# Side-chain replacements in a minibinder against a DinB-like protein

The target was a bacterial DinB-like domain-containing protein.

Target sequence: MTPREELLKRLHRAWEAFHESYAGLSDPDLLKAGVTGTWSVKDIIAHVTWWEEEALTHLPVILAGGRPPRYSVTYGGIDAFNARMTELRKDLSLGEVLRQRDLVHGRLVALLETAPEPALAGQTRFRRRLRLDTYGHYPKHTRAIRAWRERRLA

Starting binder sequence: VEEDTASLFYSEDLLAQIEEEIRSILANSSGSEADREIARLLSDYDPDVDFSAEVEERIRRILRRLRQ

Folding the sequences together gives this model.
Amino acid sequence: MTPREELLKRLHRAWEAFHESYAGLSDPDLLKAGVTGTWSVKDIIAHVTWWEEEALTHLPVILAGGRPPRYSVTYGGIDAFNARMTELRKDLSLGEVLRQRDLVHGRLVALLETAPEPALAGQTRFRRRLRLDTYGHYPKHTRAIRAWRERRLA
Amino acid sequence: VEEDTASLFYSEDLLAQIEEEIRSILANSSGSEADREIARLLSDYDPDVDFSAEVEERIRRILRRLRQ
């Protein structure tokens, strides 16, 4: 299995598990607050999508040998970034969140399919950032959604 | 609210990923070679992600624990 095939497999498995975690929920349930803190499943999907957008923004910079701006400098830290992105997207409809989810993820897959092989092999800055923003990120939200659904059944 | 769990969520993933890589380095190298690889790893992470004082302290604790 090539490094590209391995990464695509990891991304697909984690994404499918994330998608499955909220499969079958009604629109009202997708909008219900309290899954993680005050967030609904819709909020989580938007949050996951914007971190994929972060990957799409910064991985090309890494490929060019550059360094992405630090969140402490640009936003006052990652927590401030997350709060700002949540505020900016809170008024999106569920339909728009789901549309952006699919569009952005498709672009991420395309980036991984076209990235140079040296960036994908071994311990590269590209692999580290990709994992951190995507397939290493989704599982925590997958578990939060599953735990919330279990609490509702009890 | 969101800052309790979600605000630290990225830091936990970062720390888990760093610890895993340090363990791999220590399993495959030793002495000054391991030290150089760990330094390079942390240098590679710092420019791409923001280390808070809390994250830096937790990394120091990981290093102390794993180098024993």

Every structure and binding outcome below was computed, and none was measured.

## Positions facing the target's arginines

In trial 1, the Q17->E variant likely engaged the target less strongly than the starting design, which served as the baseline. In binder helix 1, Q17 had rested against target R131 and hydrogen-bonded to it and to the backbone of target R128. The variant could not be placed reliably on the target. Glutamate might seem suited to nearby arginines, but it cannot donate a hydrogen bond to a backbone carbonyl as glutamine can, which may explain the loss.

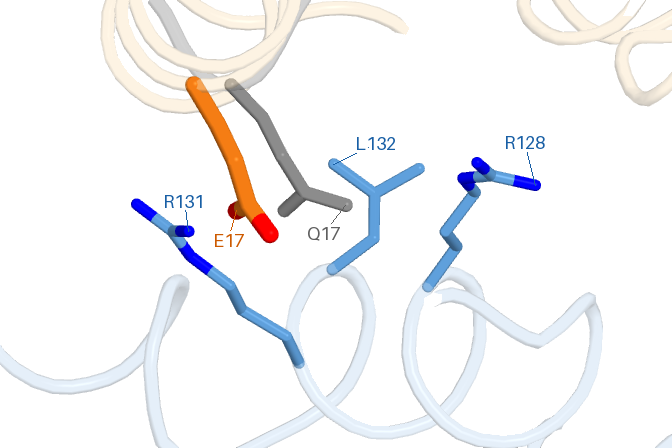
Q17->E is overlaid on the earlier pose near target R128, R131 and L132, with the old side chain gray, the new one orange and target residues blue. Here and below, any dashes link polar atoms that lie close in one sampled model; only those that persist from model to model count as bonds in the text.

Trial 2 introduced L41->Y, and the baseline was predicted to remain the better binder. L41, in binder helix 2, had only grazed target R128, and with tyrosine no dependable binding arrangement emerged. The rigid ring may have been hard to accommodate, although no contacts were available to show this.

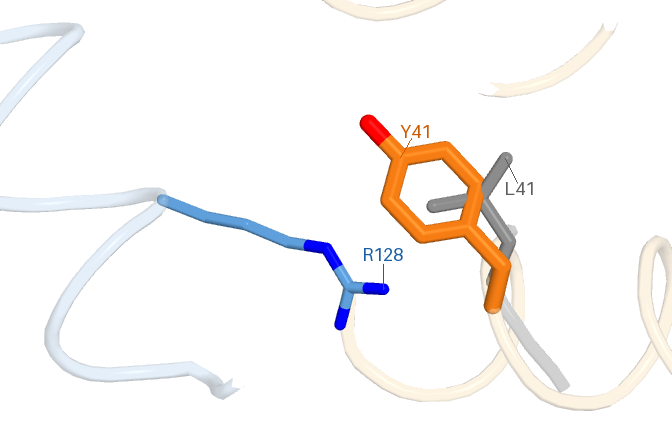
L41->Y is overlaid on the earlier pose beside target R128.

Trial 3 concerned P47->L, which helped predicted binding and entered the baseline. Both residues lay against target R67 from binder helix 2. The gains appeared elsewhere: binder D13 formed a salt bridge with target K140, and binder D50 hydrogen-bonded to the backbone of target Y71. Removing proline's backbone constraint may have let the binder settle differently.

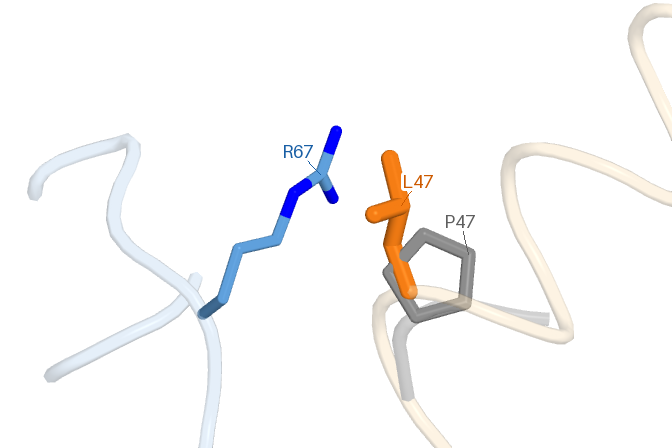
P47->L is shown with target R67.

## Helix 1 and the surface beneath it

In trial 4, the A6->P variant's engagement with the target likely remained steady, and the baseline was kept. Binder A6, early in helix 1, had leaned on target W39. Proline, often tolerated at the start of a helix, preserved that contact and also reached target H47. Binder Y10 meanwhile lost its hydrogen bond to target D133, possibly offsetting the gain.

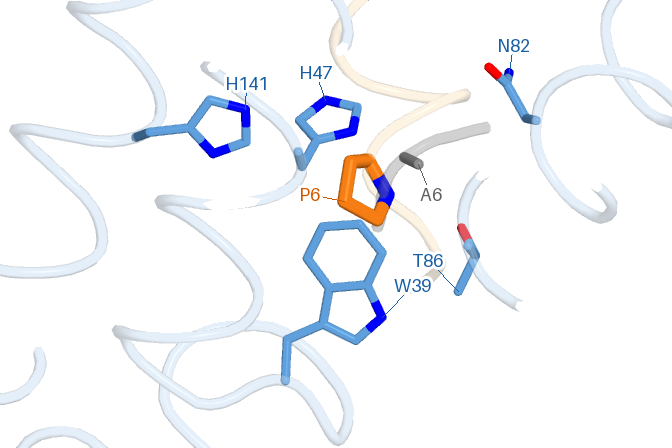
A6->P is shown among target W39, H47, N82, T86 and H141.

Trial 5 combined D13->W + L41->V + D48->E, leaving the baseline the far better binder in the prediction. Binder D13 had paired with target K140, and binder L41 had brushed target R128. Binder D48 had touched target I62, formed a salt bridge with target R125 and hydrogen-bonded through its backbone to target R129. The variant yielded no trustworthy complex, and the loss could not be assigned to any one replacement.

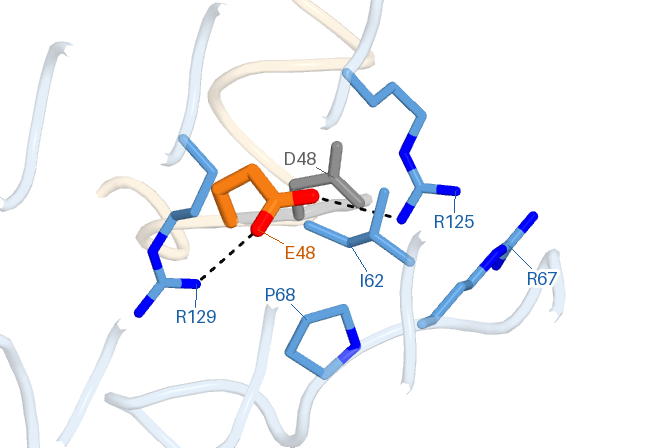
D48->E is shown with target I62, R67, P68, R125 and R129.

Trial 6 examined D13->A, which improved predicted binding and was carried forward. This helix 1 position gave up its salt bridge with target K140 for light contact with target L132, G136, H137 and K140. Binder E3, D4 and A6 gained contacts with target D79, T38 and T36, respectively. A small side chain may have let the helix seat better, outweighing the lost charge pair.

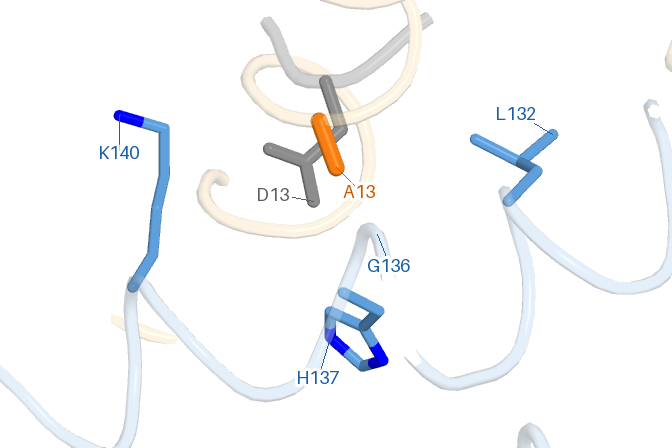
D13->A is shown with target L132, G136, H137 and K140.

In trial 7, the E20->R variant's hold on the target likely weakened, so E20 stayed. This helix 1 glutamate had formed a salt bridge with target R131, whereas arginine put a positive charge beside that same residue. Exchanging attraction for repulsion was the probable cause, although binder E3 and D4 also lost contacts.

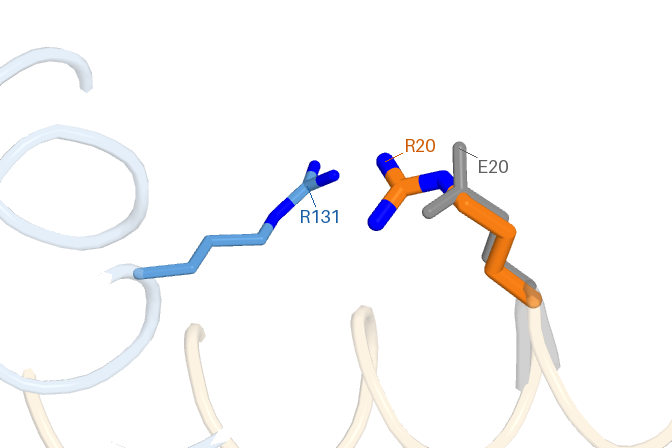
E20->R is shown next to target R131.

With S11->R in trial 8, the baseline was predicted to be outperformed by a wide margin, and the variant took its place. Serine in helix 1 had scarcely reached target D79, while the longer, positively charged arginine formed a salt bridge with it. Binder E3 also ceased to sit against that like-charged aspartate, and binder D4 lost a hydrogen bond to the backbone of target T38. Both the new charge pair and the relief of repulsion plausibly contributed.

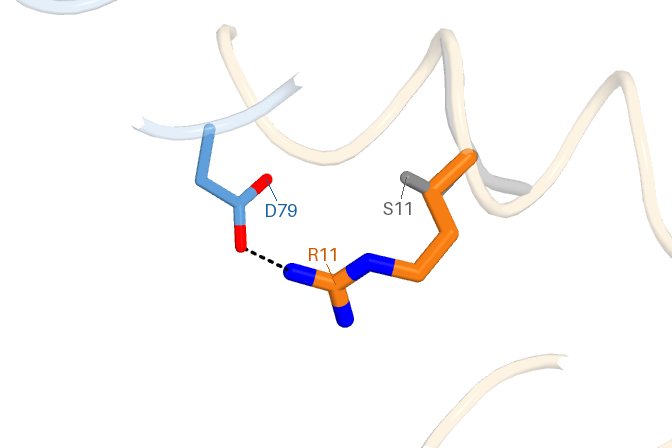
S11->R is shown with target D79.

Trial 9 turned to F9->K, which severely hurt predicted binding and was discarded. From helix 1, the phenylalanine had nestled among target T36, K140, H141 and A144. The lysine variant had no well-defined position on the target. It probably suffered both from losing the ring's nonpolar packing and from bringing a positive charge near target K140.

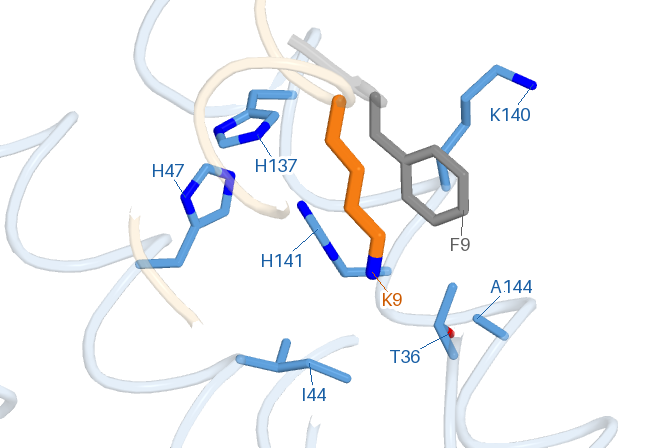
F9->K is overlaid on the earlier pose among target T36, I44, H47, H137, K140, H141 and A144.

## Around target R70, K140 and R128

In trial 10, the D46->L variant likely engaged the target about as well as the baseline, which stood. Binder D46 in helix 2 had formed a salt bridge with target R70, which leucine only skimmed. Binder V49, however, gained packing and a backbone-to-backbone hydrogen bond with target Y71, perhaps in compensation.

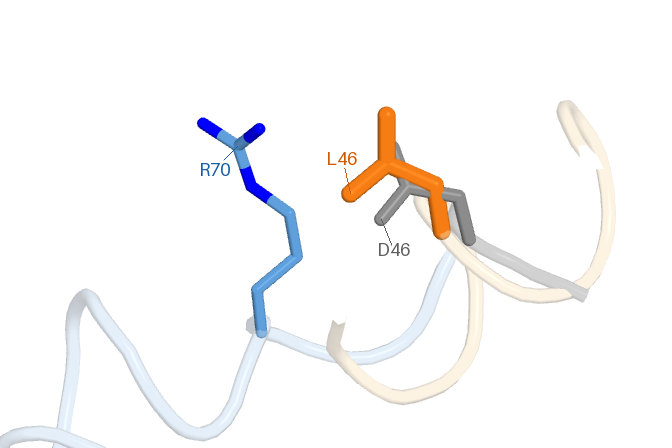
D46->L is shown beside target R70.

With A16->D in trial 11, the baseline was predicted to be matched, and it was retained. Binder A16 in helix 1 had made no consistent target contact. Aspartate formed a salt bridge with target K140, while binder S7 lost contact with target W39. Charge pairs exposed to water often add little, which may have applied here.

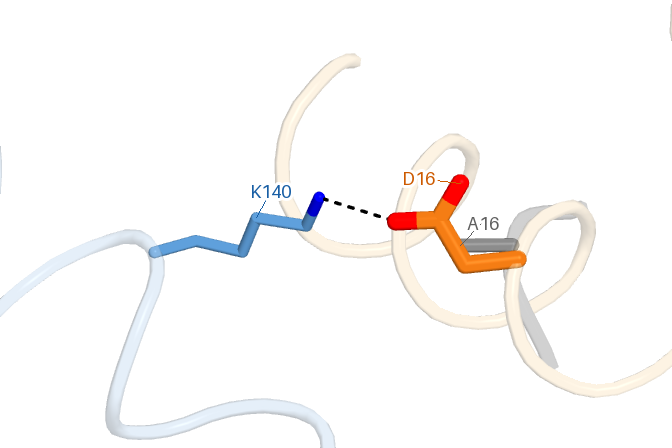
A16->D is shown with target K140.

Trial 12 addressed Q17->V + L41->P + D44->G, which greatly harmed predicted binding and was not adopted. Binder Q17 had hydrogen-bonded to the backbone of target R128 and L132. Binder L41 had lain just within reach of target R128, and binder D44 had formed a salt bridge with that arginine while touching target R125. No credible complex was obtained. Valine and glycine cannot make those side-chain bonds, and proline and glycine could have destabilized helix 2, but these effects were not separated.

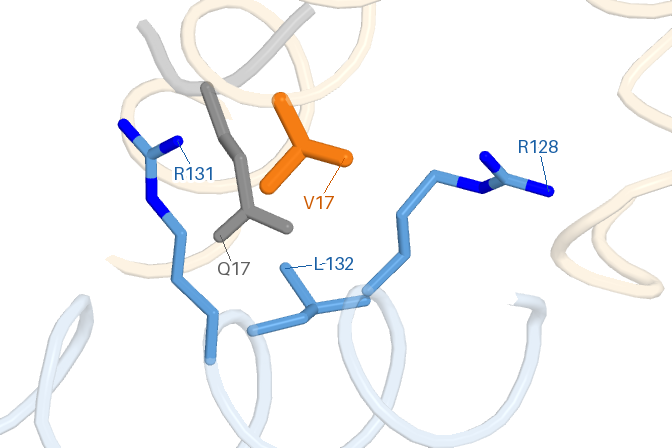
Q17->V is shown with target R128, R131 and L132.

In trial 13, the Q17->N variant's engagement with the target likely faded, and glutamine was kept. Asparagine still lay against target R131 and hydrogen-bonded to it, but the bonds to the backbone of target R128 and L132 disappeared. Binder D48 also lost contact with target P68. Together with trial 1, this suggested that position 17 needed both an amide and glutamine's reach.

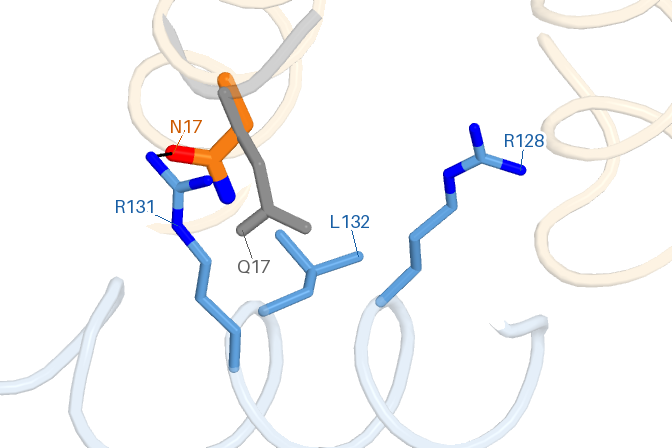
Q17->N is shown near target R128, R131 and L132.

After L41->Y + D44->E + D50->S in trial 14, the baseline was still expected to be the better binder. Binder Y41 rested on target R128, and binder E44 preserved the aspartate's contacts. In the loop after helix 2, S50 kept a hydrogen bond to the backbone of target Y71 but lost the salt bridge to target R70 and the hydrogen bonds to target S72. Binder D48 and V49 gained contacts, while binder S7 and Y10 lost some. The loop's losses may have mattered, but L41->Y had already been unfavorable alone, so D50->S could not be singled out.

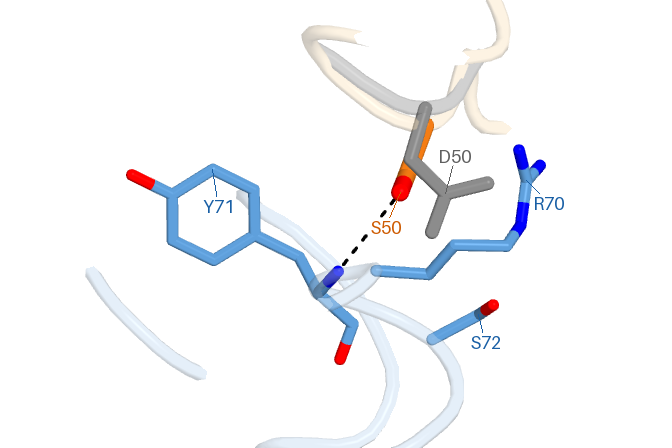
D50->S is shown with target R70, Y71 and S72.

## The margins of the interface

Trial 15 concerned A6->P + A16->D + L41->M, which helped predicted binding, and all three entered the baseline. Binder P6 kept alanine's contacts with target T36 and W39, and binder D16 formed a salt bridge with target K140. Binder M41 lay against target R128, which leucine had hardly reached, while binder D48 lost contact with target P68. The first two replacements had each been neutral alone, making the flexible methionine a plausible contributor. It was never tested alone, however, and the gain may have required the combination.

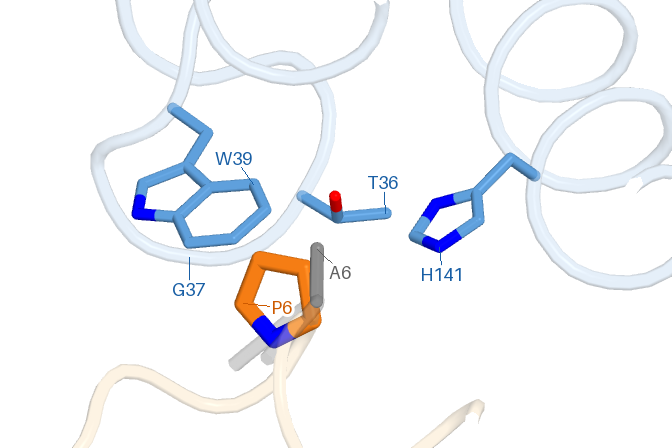
A6->P is shown with target T36, G37, W39 and H141.

In trial 16, the F51->D variant's engagement with the target likely diminished, and the baseline stood. Binder F51, in the loop, had made no lasting target contact. Aspartate gained a salt bridge with target R70 and a hydrogen bond to target S72, and binder D44 paired with target R67. However, binder D46 lost its salt bridge to target R70, binder D50 its packing there, and binder D48 its contact with target I62. The added acid may have competed with its neighbors, or the phenylalanine may have supported the binder's own fold.

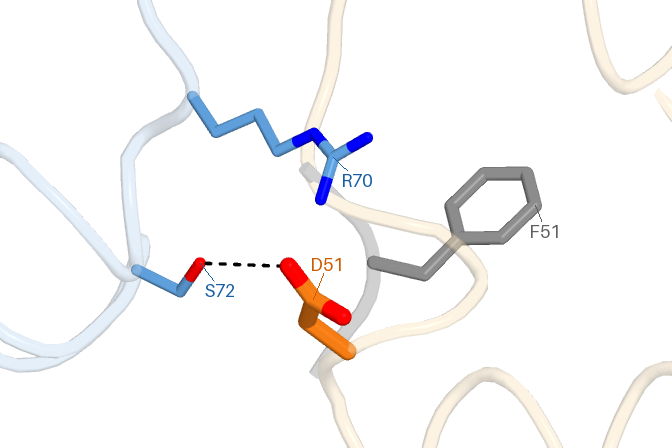
F51->D is shown near target R70 and S72, with the old binder overlaid on the new pose.

With L8->S in trial 17, the baseline was predicted to be equaled, and leucine stayed. Binder L8 in helix 1 had only brushed target D79, and serine made no persistent contact, consistent with a position that contributed little to the interface.

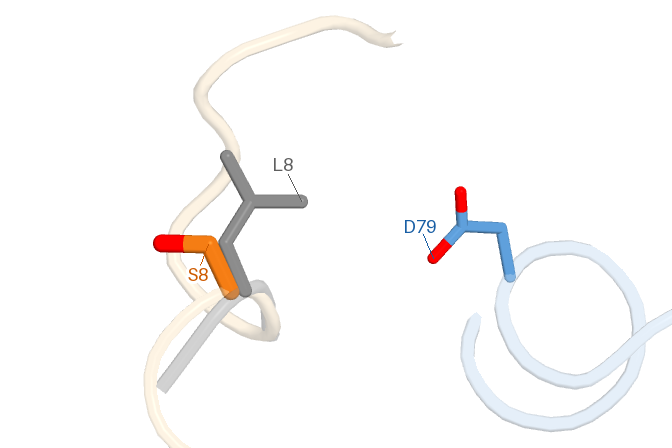
L8->S is shown beside target D79.

## The whole interface

The best design came from trial 15 and was predicted to bind far better than the start. It carried A6->P + S11->R + D13->A + A16->D + L41->M + P47->L.

Final binder sequence: VEEDTPSLFYREALLDQIEEEIRSILANSSGSEADREIARMLSDYDLDVDFSAEVEERIRRILRRLRQ

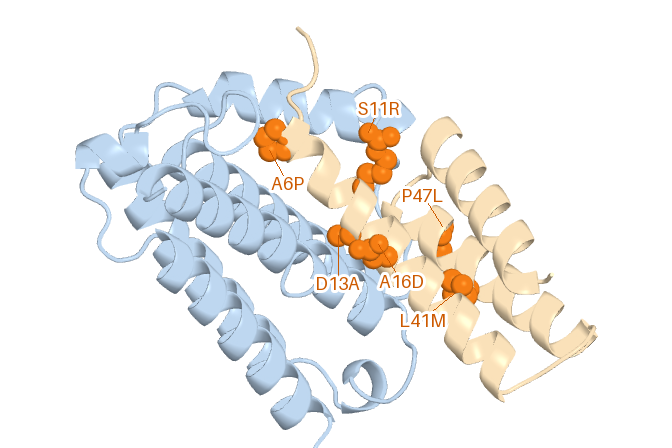
The final complex is shown with the target pale blue, the binder pale orange and the side chains that differ from the start as orange spheres.

Along binder helix 1, the predictions favored phenylalanine at 9, against target T36, K140, H141 and A144, a small alanine at 13, and glutamine at 17 to reach the target's backbone. Binder Y10 and L14 added nonpolar packing around target L132, though neither was varied. The favored charges complemented the target: glutamate at binder position 20 for target R131, and arginine at 11 near target D79, although that salt bridge was not among the final model's contacts.

In helix 2 and the following loop, the predictions favored leucine over proline at 47, and methionine at 41 when accompanied by P6 and D16 in helix 1. Binder E21, D44, D46, D48 and D50 formed an acidic surface facing target R128, R125 and R70, though D46 could become leucine at no evident cost.

The predictions argued against lysine at binder position 9, arginine at 20, a shorter or acidic residue at 17, tyrosine at 41 and aspartate at 51. They did not reward salt bridges as such, since adding one could be neutral or harmful and removing one could help. They favored complementary charge where it appeared to leave the main packing and hydrogen bonds intact.